User: The target is the probable disease resistance protein At1g61300 from Camellia sinensis.

Target sequence: METLKNDKINITGICGIGGVGKTTMVKQVTVKAKKENLFDEIVMVVLGSSSTSLSNIQCQIADQLGLKLEGETLIERAACLRQRLANGKRILLALDEVSEELDLEAIGIPIQGENRGCEVVLTSEKDVICSQMGAQKKIQT

Starting minibinder: HETIEEILERMYFYREILMFLIDAAGANGMSPEKVEKIAKKVEKEVKEEFEKEVEEEEKKEKNN

Predicted structure:
């Protein structure tokens, strides 16, 4: 029998139109996941309705991980984050209110090949955003 | 003020995401025994909290 280690889903999108309180629910999920020690570290990135820079996202992640980002460029900071996020710890990364496609690899979020416990949960009002970002499991409201 | 239908929908998605994250923890090296124990605990806790919320909302509807 084939093991499931290499086939796991690592991006979950919570998407659709309507007010089921997606932000509140994601906060509740992260609190519960922390309480149950499902992940060693949990990061919640708050995205606005517009123009959140990739650099701002990098900083939010780093601040919550207690990481001092090194580098003057997006690419240098992404390498730093990638190393930190692939350090063998189980990390949950919640991206709240994604309004446009984000290049997670460019930010430094390891979503393929190096995924040793970095799980991504994102919320968006737009189903197409969840698909564009590669969500393998979508929970629609 | 949530309706009973809205409470049920919220609890459905909350449970779905939690069970997925528990499975993910197992795929990332948490022992199968610990995964099973946490899954049973969380399922029970979600059910109890959900039933309490529905019962409280049903009381409000009957009192009106």
């Amino acid at each position: 029998m084939e093991t499931l280690k290499n086939d796991k889903i690592n991006i979950t999108g919570i998407c659709g139109i309507g007010g089921v309180g997606k932000t509140t629910m994601v906060k509740q999920v992260t609190v519960k996941a922390k309480k149950e020690n499902l992940f060693d570290e949990i990061v919640m990135v708050v995205l606005g309705s517009s123009s959140t820079s990739l650099s701002n996202i990098q900083c939010q992640i780093a601040d919550q991980l207690g990481l001092k980002l090194e580098g003057e460029t997006l690419i240098e900071r992404a390498a730093c984050l990638r190393q930190r996020l692939a350090n063998g710890k189980r990390i949950l990364l919640a991206l709240d209110e994604v309004s446009e496609e984000l290049d997670l690899e460019a930010i430094g979020i390891p979503i393929q090949g190096e995924n040793r416990g970095c799980e991504v949960v994102l919320t968006s009002e737009k189903d197409v955003i969840c698909s564009q970002m590669g969500a393998q499991k979508k929970i629609q409201t | 003020h949530e309706t009973i239908e809205e409470i049920l929908e919220r609890m459905y998605f909350y449970r779905e995401i939690l069970m997925f994250l528990i499975d993910a923890a197992g795929a990332n090296g948490m022992s199968p025994e610990k995964v099973e124990k946490i899954a049973k605990k969380v399922e029970k806790e979600v059910k109890e909290e959900f039933e309490k919320e529905v019962e409280e909302e049903e009381k409000k509807e009957k009192n009106n």

Advisor: All structures and binding effects discussed here come from computational prediction, not from laboratory measurement.

User: What does Leu18→Val/Lys34→Leu do to the binder?

Advisor: It ranks about level with the starting design, which remains the parent. In the first helix, Val18 keeps leucine's contacts with target Val29 and Lys32, so a smaller hydrophobic side chain seems sufficient. Position 34, in the second helix, stays off the interface.

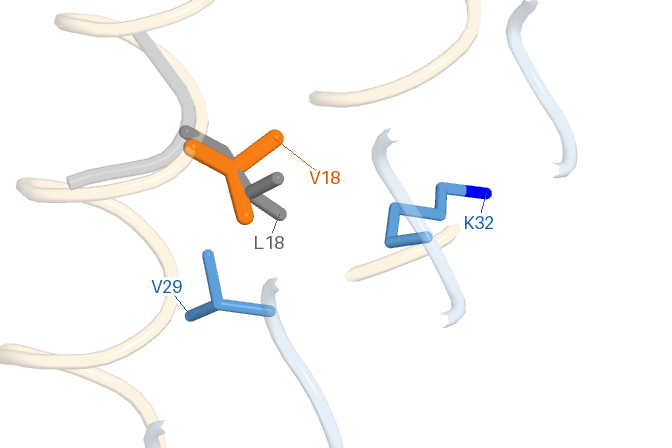
Leu18→Val beside target Val29 and Lys32, with the old side chain gray, the new one orange and target residues blue. Here and below, any dashes link polar atoms that lie close in one sampled model; only those that persist from model to model count as bonds in the text.

User: And Asn28→His, at the end of the first helix?

Advisor: Predicted binding is essentially unchanged. Histidine keeps asparagine's contact with target Arg90, reaches Gly117, and hydrogen-bonds to Glu119 and the Arg116 backbone. These additions bring no evident benefit, so Asn28 stays.

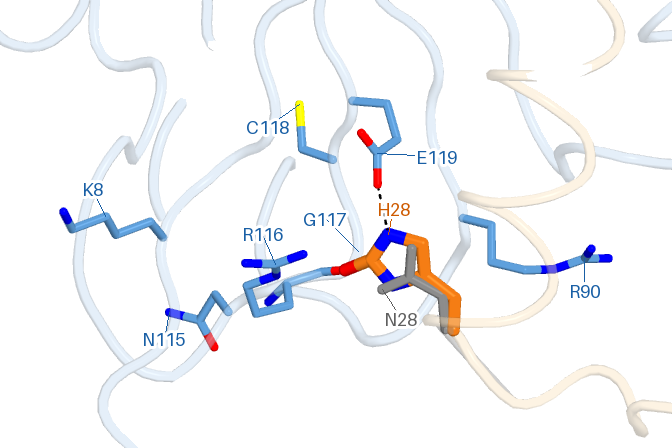
Asn28→His near target Arg90, Arg116, Gly117 and Glu119.

User: What about Tyr14→Asp?

Advisor: The predicted loss is large. Tyrosine lies against target Met25, Gln28 and Val29, whereas the aspartate candidate cannot be placed reliably. A short, charged side chain probably suits this largely nonpolar patch poorly.

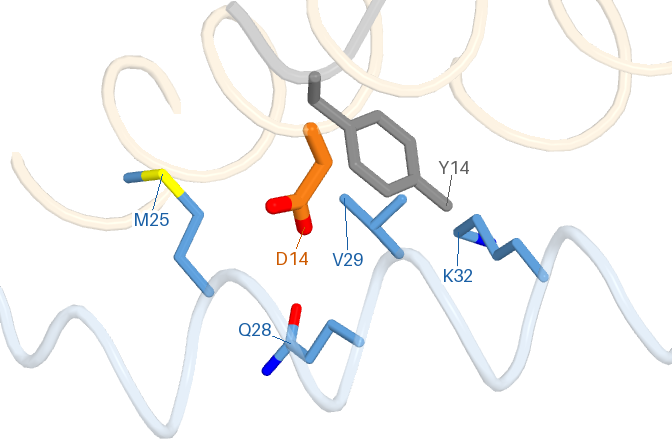
Tyr14→Asp with target Met25, Gln28, Val29 and Lys32.

User: How does Leu18→Lys/Ile38→Met fare?

Advisor: It ranks far lower, with no dependable binding arrangement. In the parent, Leu18 meets target Val29 and Lys32, while Ile38 in the second helix meets target Glu36 and Leu38. Lysine might be repelled by Lys32, but neither change is tested alone.

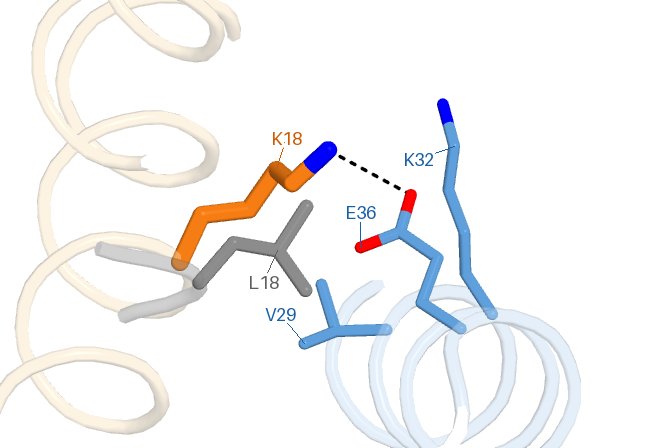
Leu18→Lys near target Val29, Lys32 and Glu36.

User: Next is Glu9→Ile, early in the first helix.

Advisor: Predicted affinity holds steady, and the parent is retained. Both side chains touch target Val20, so a more hydrophobic partner seems to offer little there.

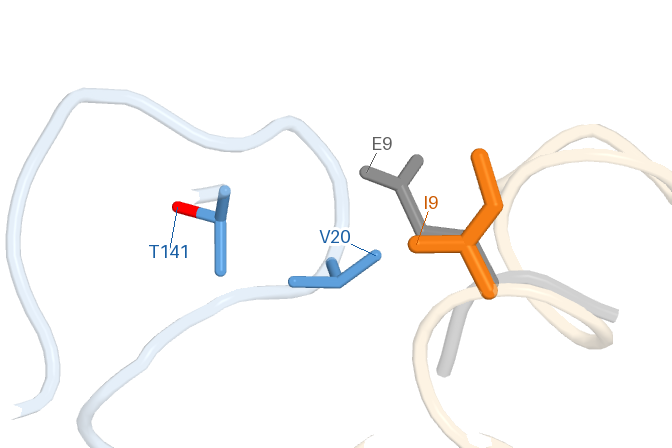
Glu9→Ile near target Val20 and Thr141.

User: What happens with Phe20→His?

Advisor: This candidate ranks higher and becomes the parent. Histidine preserves phenylalanine's contacts with target Ile9 and Lys137 and adds hydrogen bonds to Thr12 and Glu119, although binder Asn28 leaves target Arg90. A ring with polar atoms plausibly fits these partly polar strands better.

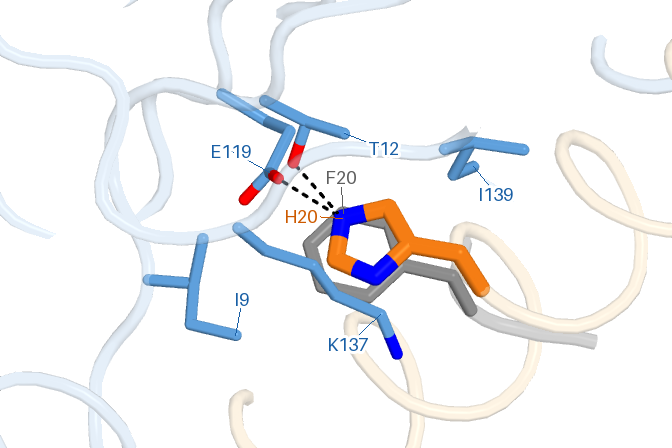
Phe20→His among target Ile9, Thr12, Glu119 and Lys137.

User: And Val42→Ile, in the second helix?

Advisor: Predicted binding is weaker. Valine touches target Lys32 and Glu36, while isoleucine keeps only Glu36. The extra bulk may fit awkwardly against the target's helix.

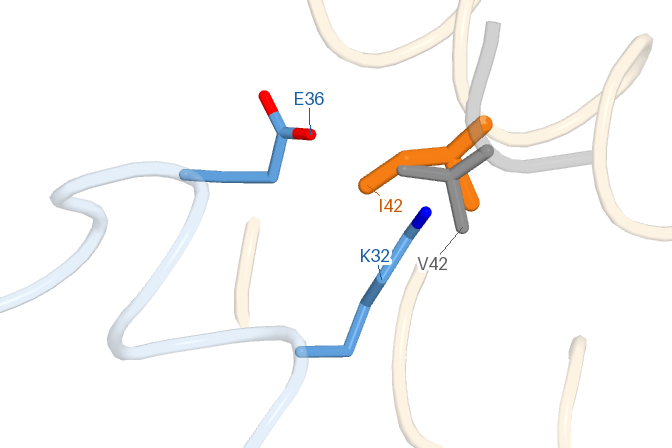
Val42→Ile beside target Lys32 and Glu36.

User: What does Ala24→Leu do?

Advisor: The ranking hardly moves, so Ala24 stays. Leucine rests against target Glu119, which alanine only grazes. Binder Asn28 gains a hydrogen bond to that glutamate as His20 loses its own, so the effects may cancel.

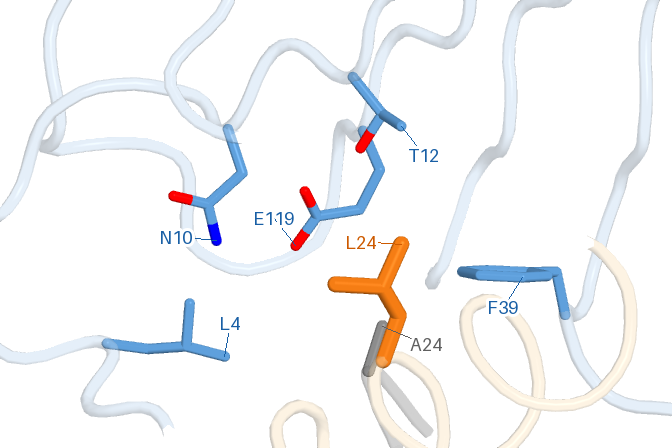
Ala24→Leu near target Thr12, Phe39 and Glu119.

User: How about Glu16→Asp/Ile17→His?

Advisor: The pair underperforms in silico. The shorter Asp16 loses glutamate's contact with target Ile139. His17 keeps isoleucine's contacts with target Ile14, Val29 and Ile139, but trades Met25 for Val121. A polar ring among nonpolar residues may be costly, though either change could be responsible.

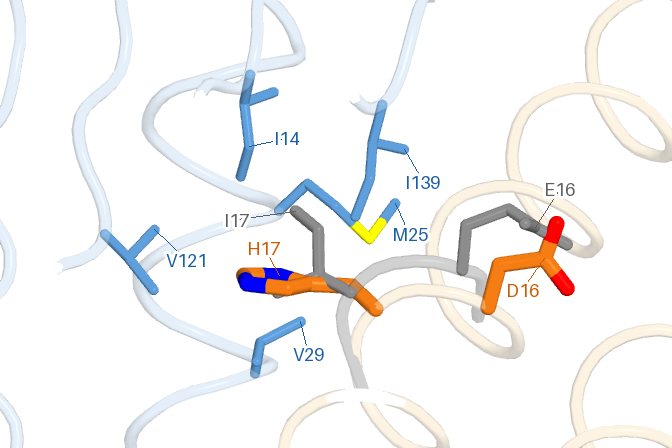
Glu16→Asp/Ile17→His with target Ile14, Met25, Val29, Val121 and Ile139.

User: What about Glu9→Ile/Ile38→Thr?

Advisor: Predicted affinity increases, and both changes enter the parent. Position 9 goes from faint contact to nothing persistent. Thr38 stays against target Glu36 but releases target Leu38, which binder Met30 now touches, and Asn28 returns to target Arg90. Glu9→Ile alone made little difference earlier, hinting that a small polar threonine suits Glu36, but Thr38 is not isolated.

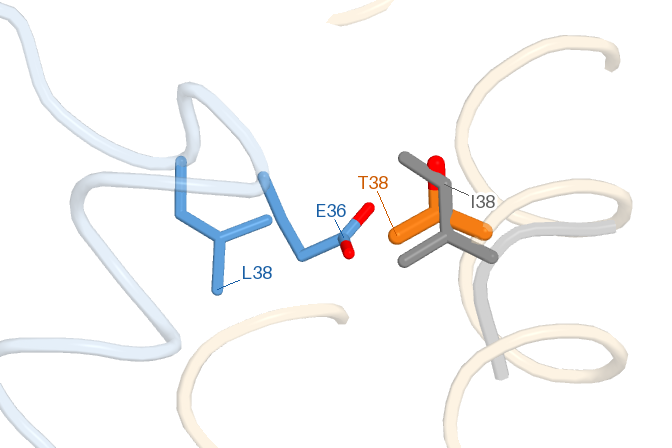
Ile38→Thr beside target Glu36 and Leu38.

User: And Tyr12→Arg?

Advisor: That gives a predicted loss. Tyrosine leans on target Thr141 and hydrogen-bonds to the Gln140 backbone, at the end of the target chain. Flexible arginine holds neither, suggesting that tyrosine helps anchor this edge.

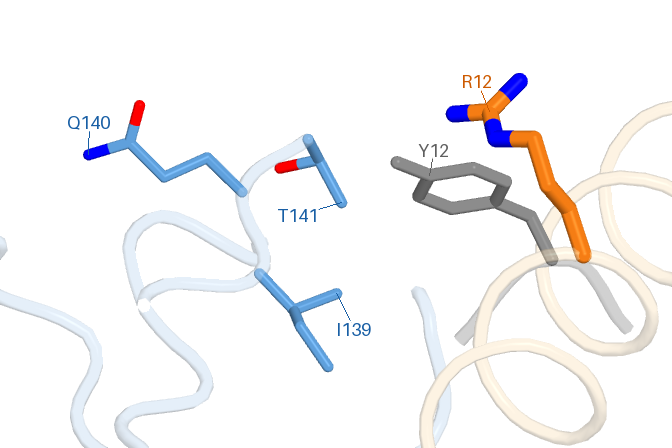
Tyr12→Arg near target Ile139, Gln140 and Thr141.

User: How does Arg10→Phe compare?

Advisor: It ranks lower. Phenylalanine extends arginine's contact with target Met25 to Thr24 and Gln28. However, binder Tyr12 loses its hold on the target's end, and Phe13 leaves target Ile14. The rigid ring may shift its neighbours out of place.

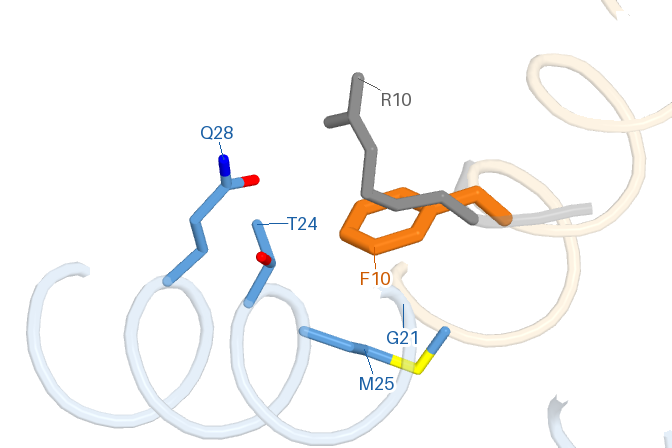
Arg10→Phe with target Thr24, Met25 and Gln28.

User: What about Phe13→Trp?

Advisor: Predicted affinity decreases. Phenylalanine nestles among target Ile14, Ile17, Met25, Ile139, Gln140 and Thr141, while tryptophan retains only Met25 and Ile139. Binder Tyr12 and Glu16 also lose contacts, so the larger ring probably cannot seat properly.

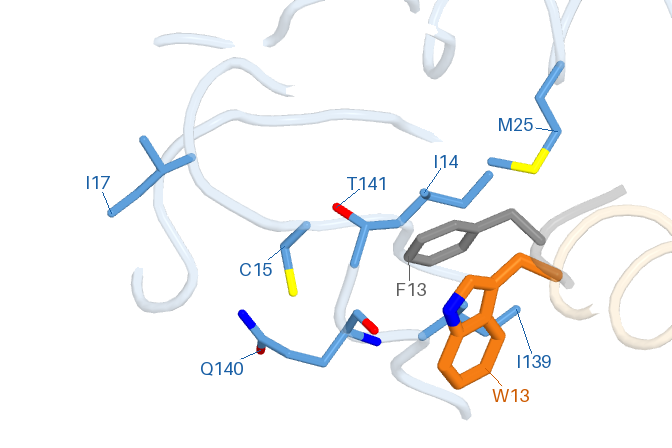
Phe13→Trp among target Ile14, Ile17, Met25 and Ile139.

User: And Asp23→Glu?

Advisor: Predicted binding stays about the same, as fits a swap between acidic residues that form no lasting contact with the target. Asp23 remains.

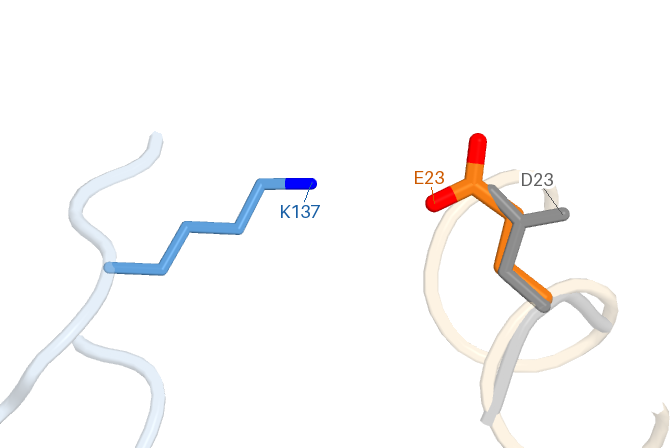
Asp23→Glu near target Lys137.

User: What comes of Glu6→Val/Tyr14→His?

Advisor: Predicted binding is much weaker. Position 6 only brushes target Val20 either way. His14 keeps target Gln28 and Val29 but loses Met25, and binder Tyr12 and Phe13 lose contacts, although Glu49 gains a salt bridge to target Lys32. Given the aspartate result, replacing tyrosine is the likelier cause, but this pair cannot establish that.

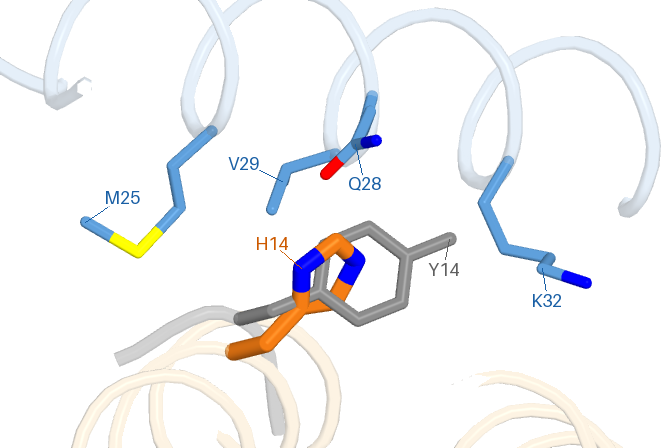
Tyr14→His with target Met25, Gln28, Val29 and Lys32.

User: How about Phe13→Leu/Thr38→Ile?

Advisor: This candidate ranks below the parent. Of phenylalanine's pocket, Leu13 reaches only target Met25 and Thr141, and binder Tyr12 detaches. Ile38 regains target Leu38. Leucine may underfill the pocket, but undoing Thr38 could also contribute.

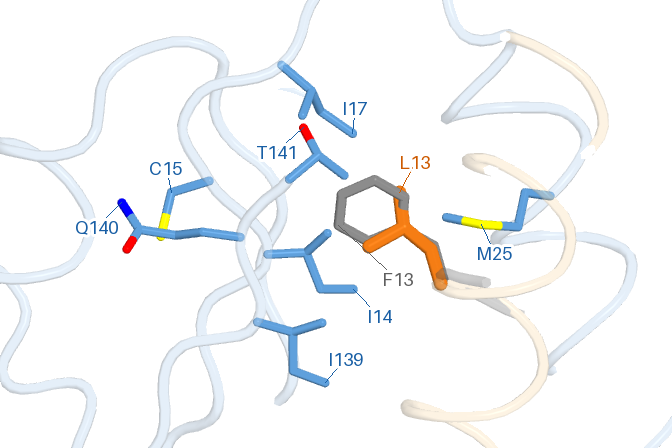
Phe13→Leu among target Ile14, Met25, Ile139 and Thr141.

User: And Glu56→Ala, late in the second helix?

Advisor: It performs comparably in silico and is not carried forward. Neither side chain engages the target, and binder Thr38 slips from target Glu36 without apparent cost.

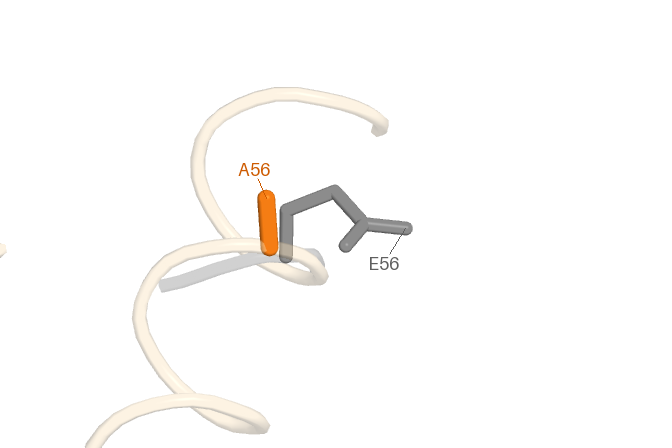
Glu56→Ala, with no target residue close enough to be drawn.

User: What does Ile17→Ala do?

Advisor: It gives a predicted gain and becomes the parent. Isoleucine presses against target Ile14, Met25, Val29 and Ile139, whereas alanine leaves Met25 and only skims the others. Binder Arg10 now reaches target Gly21 and Thr24, and Glu49 forms a salt bridge with Lys32. Meanwhile, the binder's Tyr14, His20 and Val42 lose target Met25, Glu119 and Lys32, respectively. Less bulk may let the helices settle better, though the contacts alone do not explain the gain.

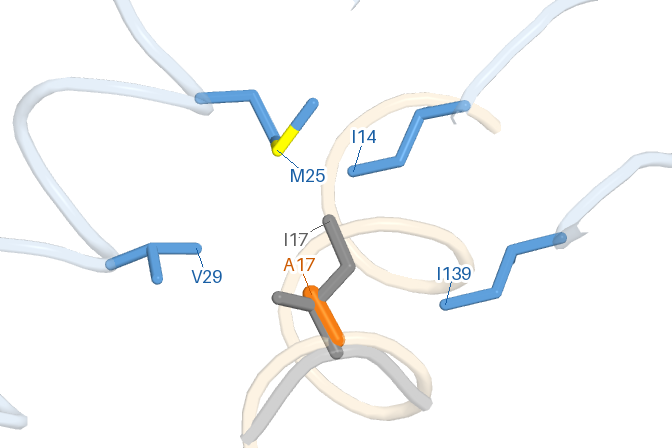
Ile17→Ala among target Ile14, Met25, Val29 and Ile139.

User: And Leu21→Phe?

Advisor: It underperforms in silico. Phenylalanine keeps leucine's contacts with target Phe39 and Leu92 and adds Val29 and Val121. Yet binder Tyr12, Ala24 and Ala25 lose contacts, suggesting that the ring props the helix away from the target.

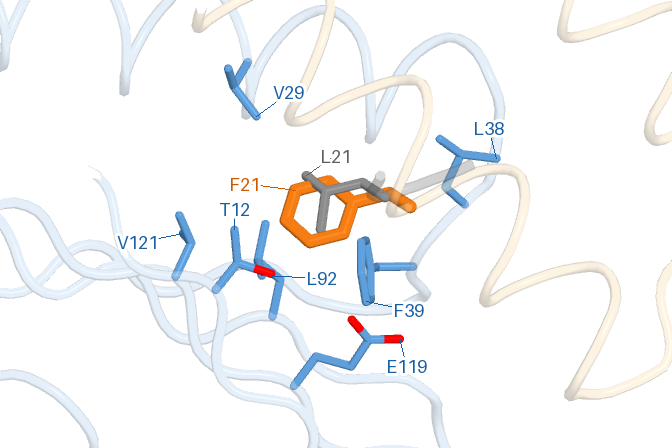
Leu21→Phe among target Val29, Phe39, Leu92 and Val121.

User: Which design is best overall?

Advisor: The one carrying Glu9→Ile/Ile17→Ala/Phe20→His/Ile38→Thr ranks far higher than the start, and its interface is predicted with confidence.

Final sequence: HETIEEILIRMYFYREALMHLIDAAGANGMSPEKVEKTAKKVEKEVKEEFEKEVEEEEKKEKNN

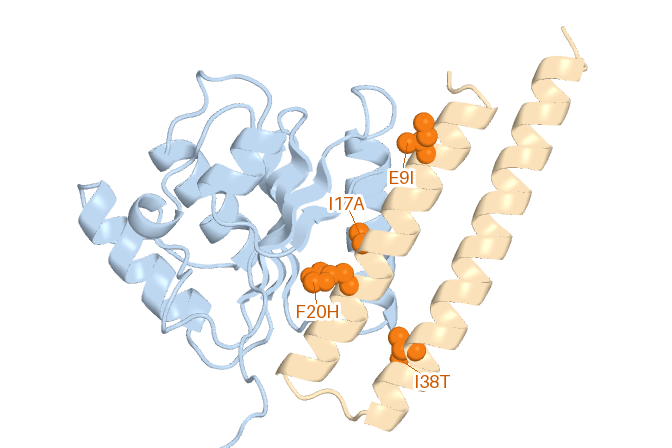
The final complex, with the target pale blue, the binder pale orange and side chains that differ from the start as orange spheres.

User: What does this target want from a binder?

Advisor: The predictions favor a first helix with carefully sized side chains along a mostly nonpolar surface. Binder Phe13 fills the pocket around target Ile14, Met25 and Ile139, Tyr14 covers target Gln28 and Val29, and Leu21 meets target Phe39 and Leu92. Binder position 17 does best as a small alanine, while position 18 accepts leucine or valine.

At the edges, they favor side chains with polar groups: binder Arg10 hydrogen-bonding to target Gln28, Tyr12 against target Thr141, and His20 hydrogen-bonding to target Thr12. In the second helix, Val42 and probably Thr38 suit the surface by target Glu36. Binder Lys41 forms a salt bridge with that glutamate, and Glu45 and Glu49 pair with target Lys32, though these charges are not varied.

The predictions argue against extra bulk at binder positions 13, 21 and 42, against replacing Arg10 with phenylalanine or either interface tyrosine with a charged residue, and possibly against lysine at 18. Added contacts alone are a poor guide, since several candidates gain them while dislodging their neighbours and rank lower.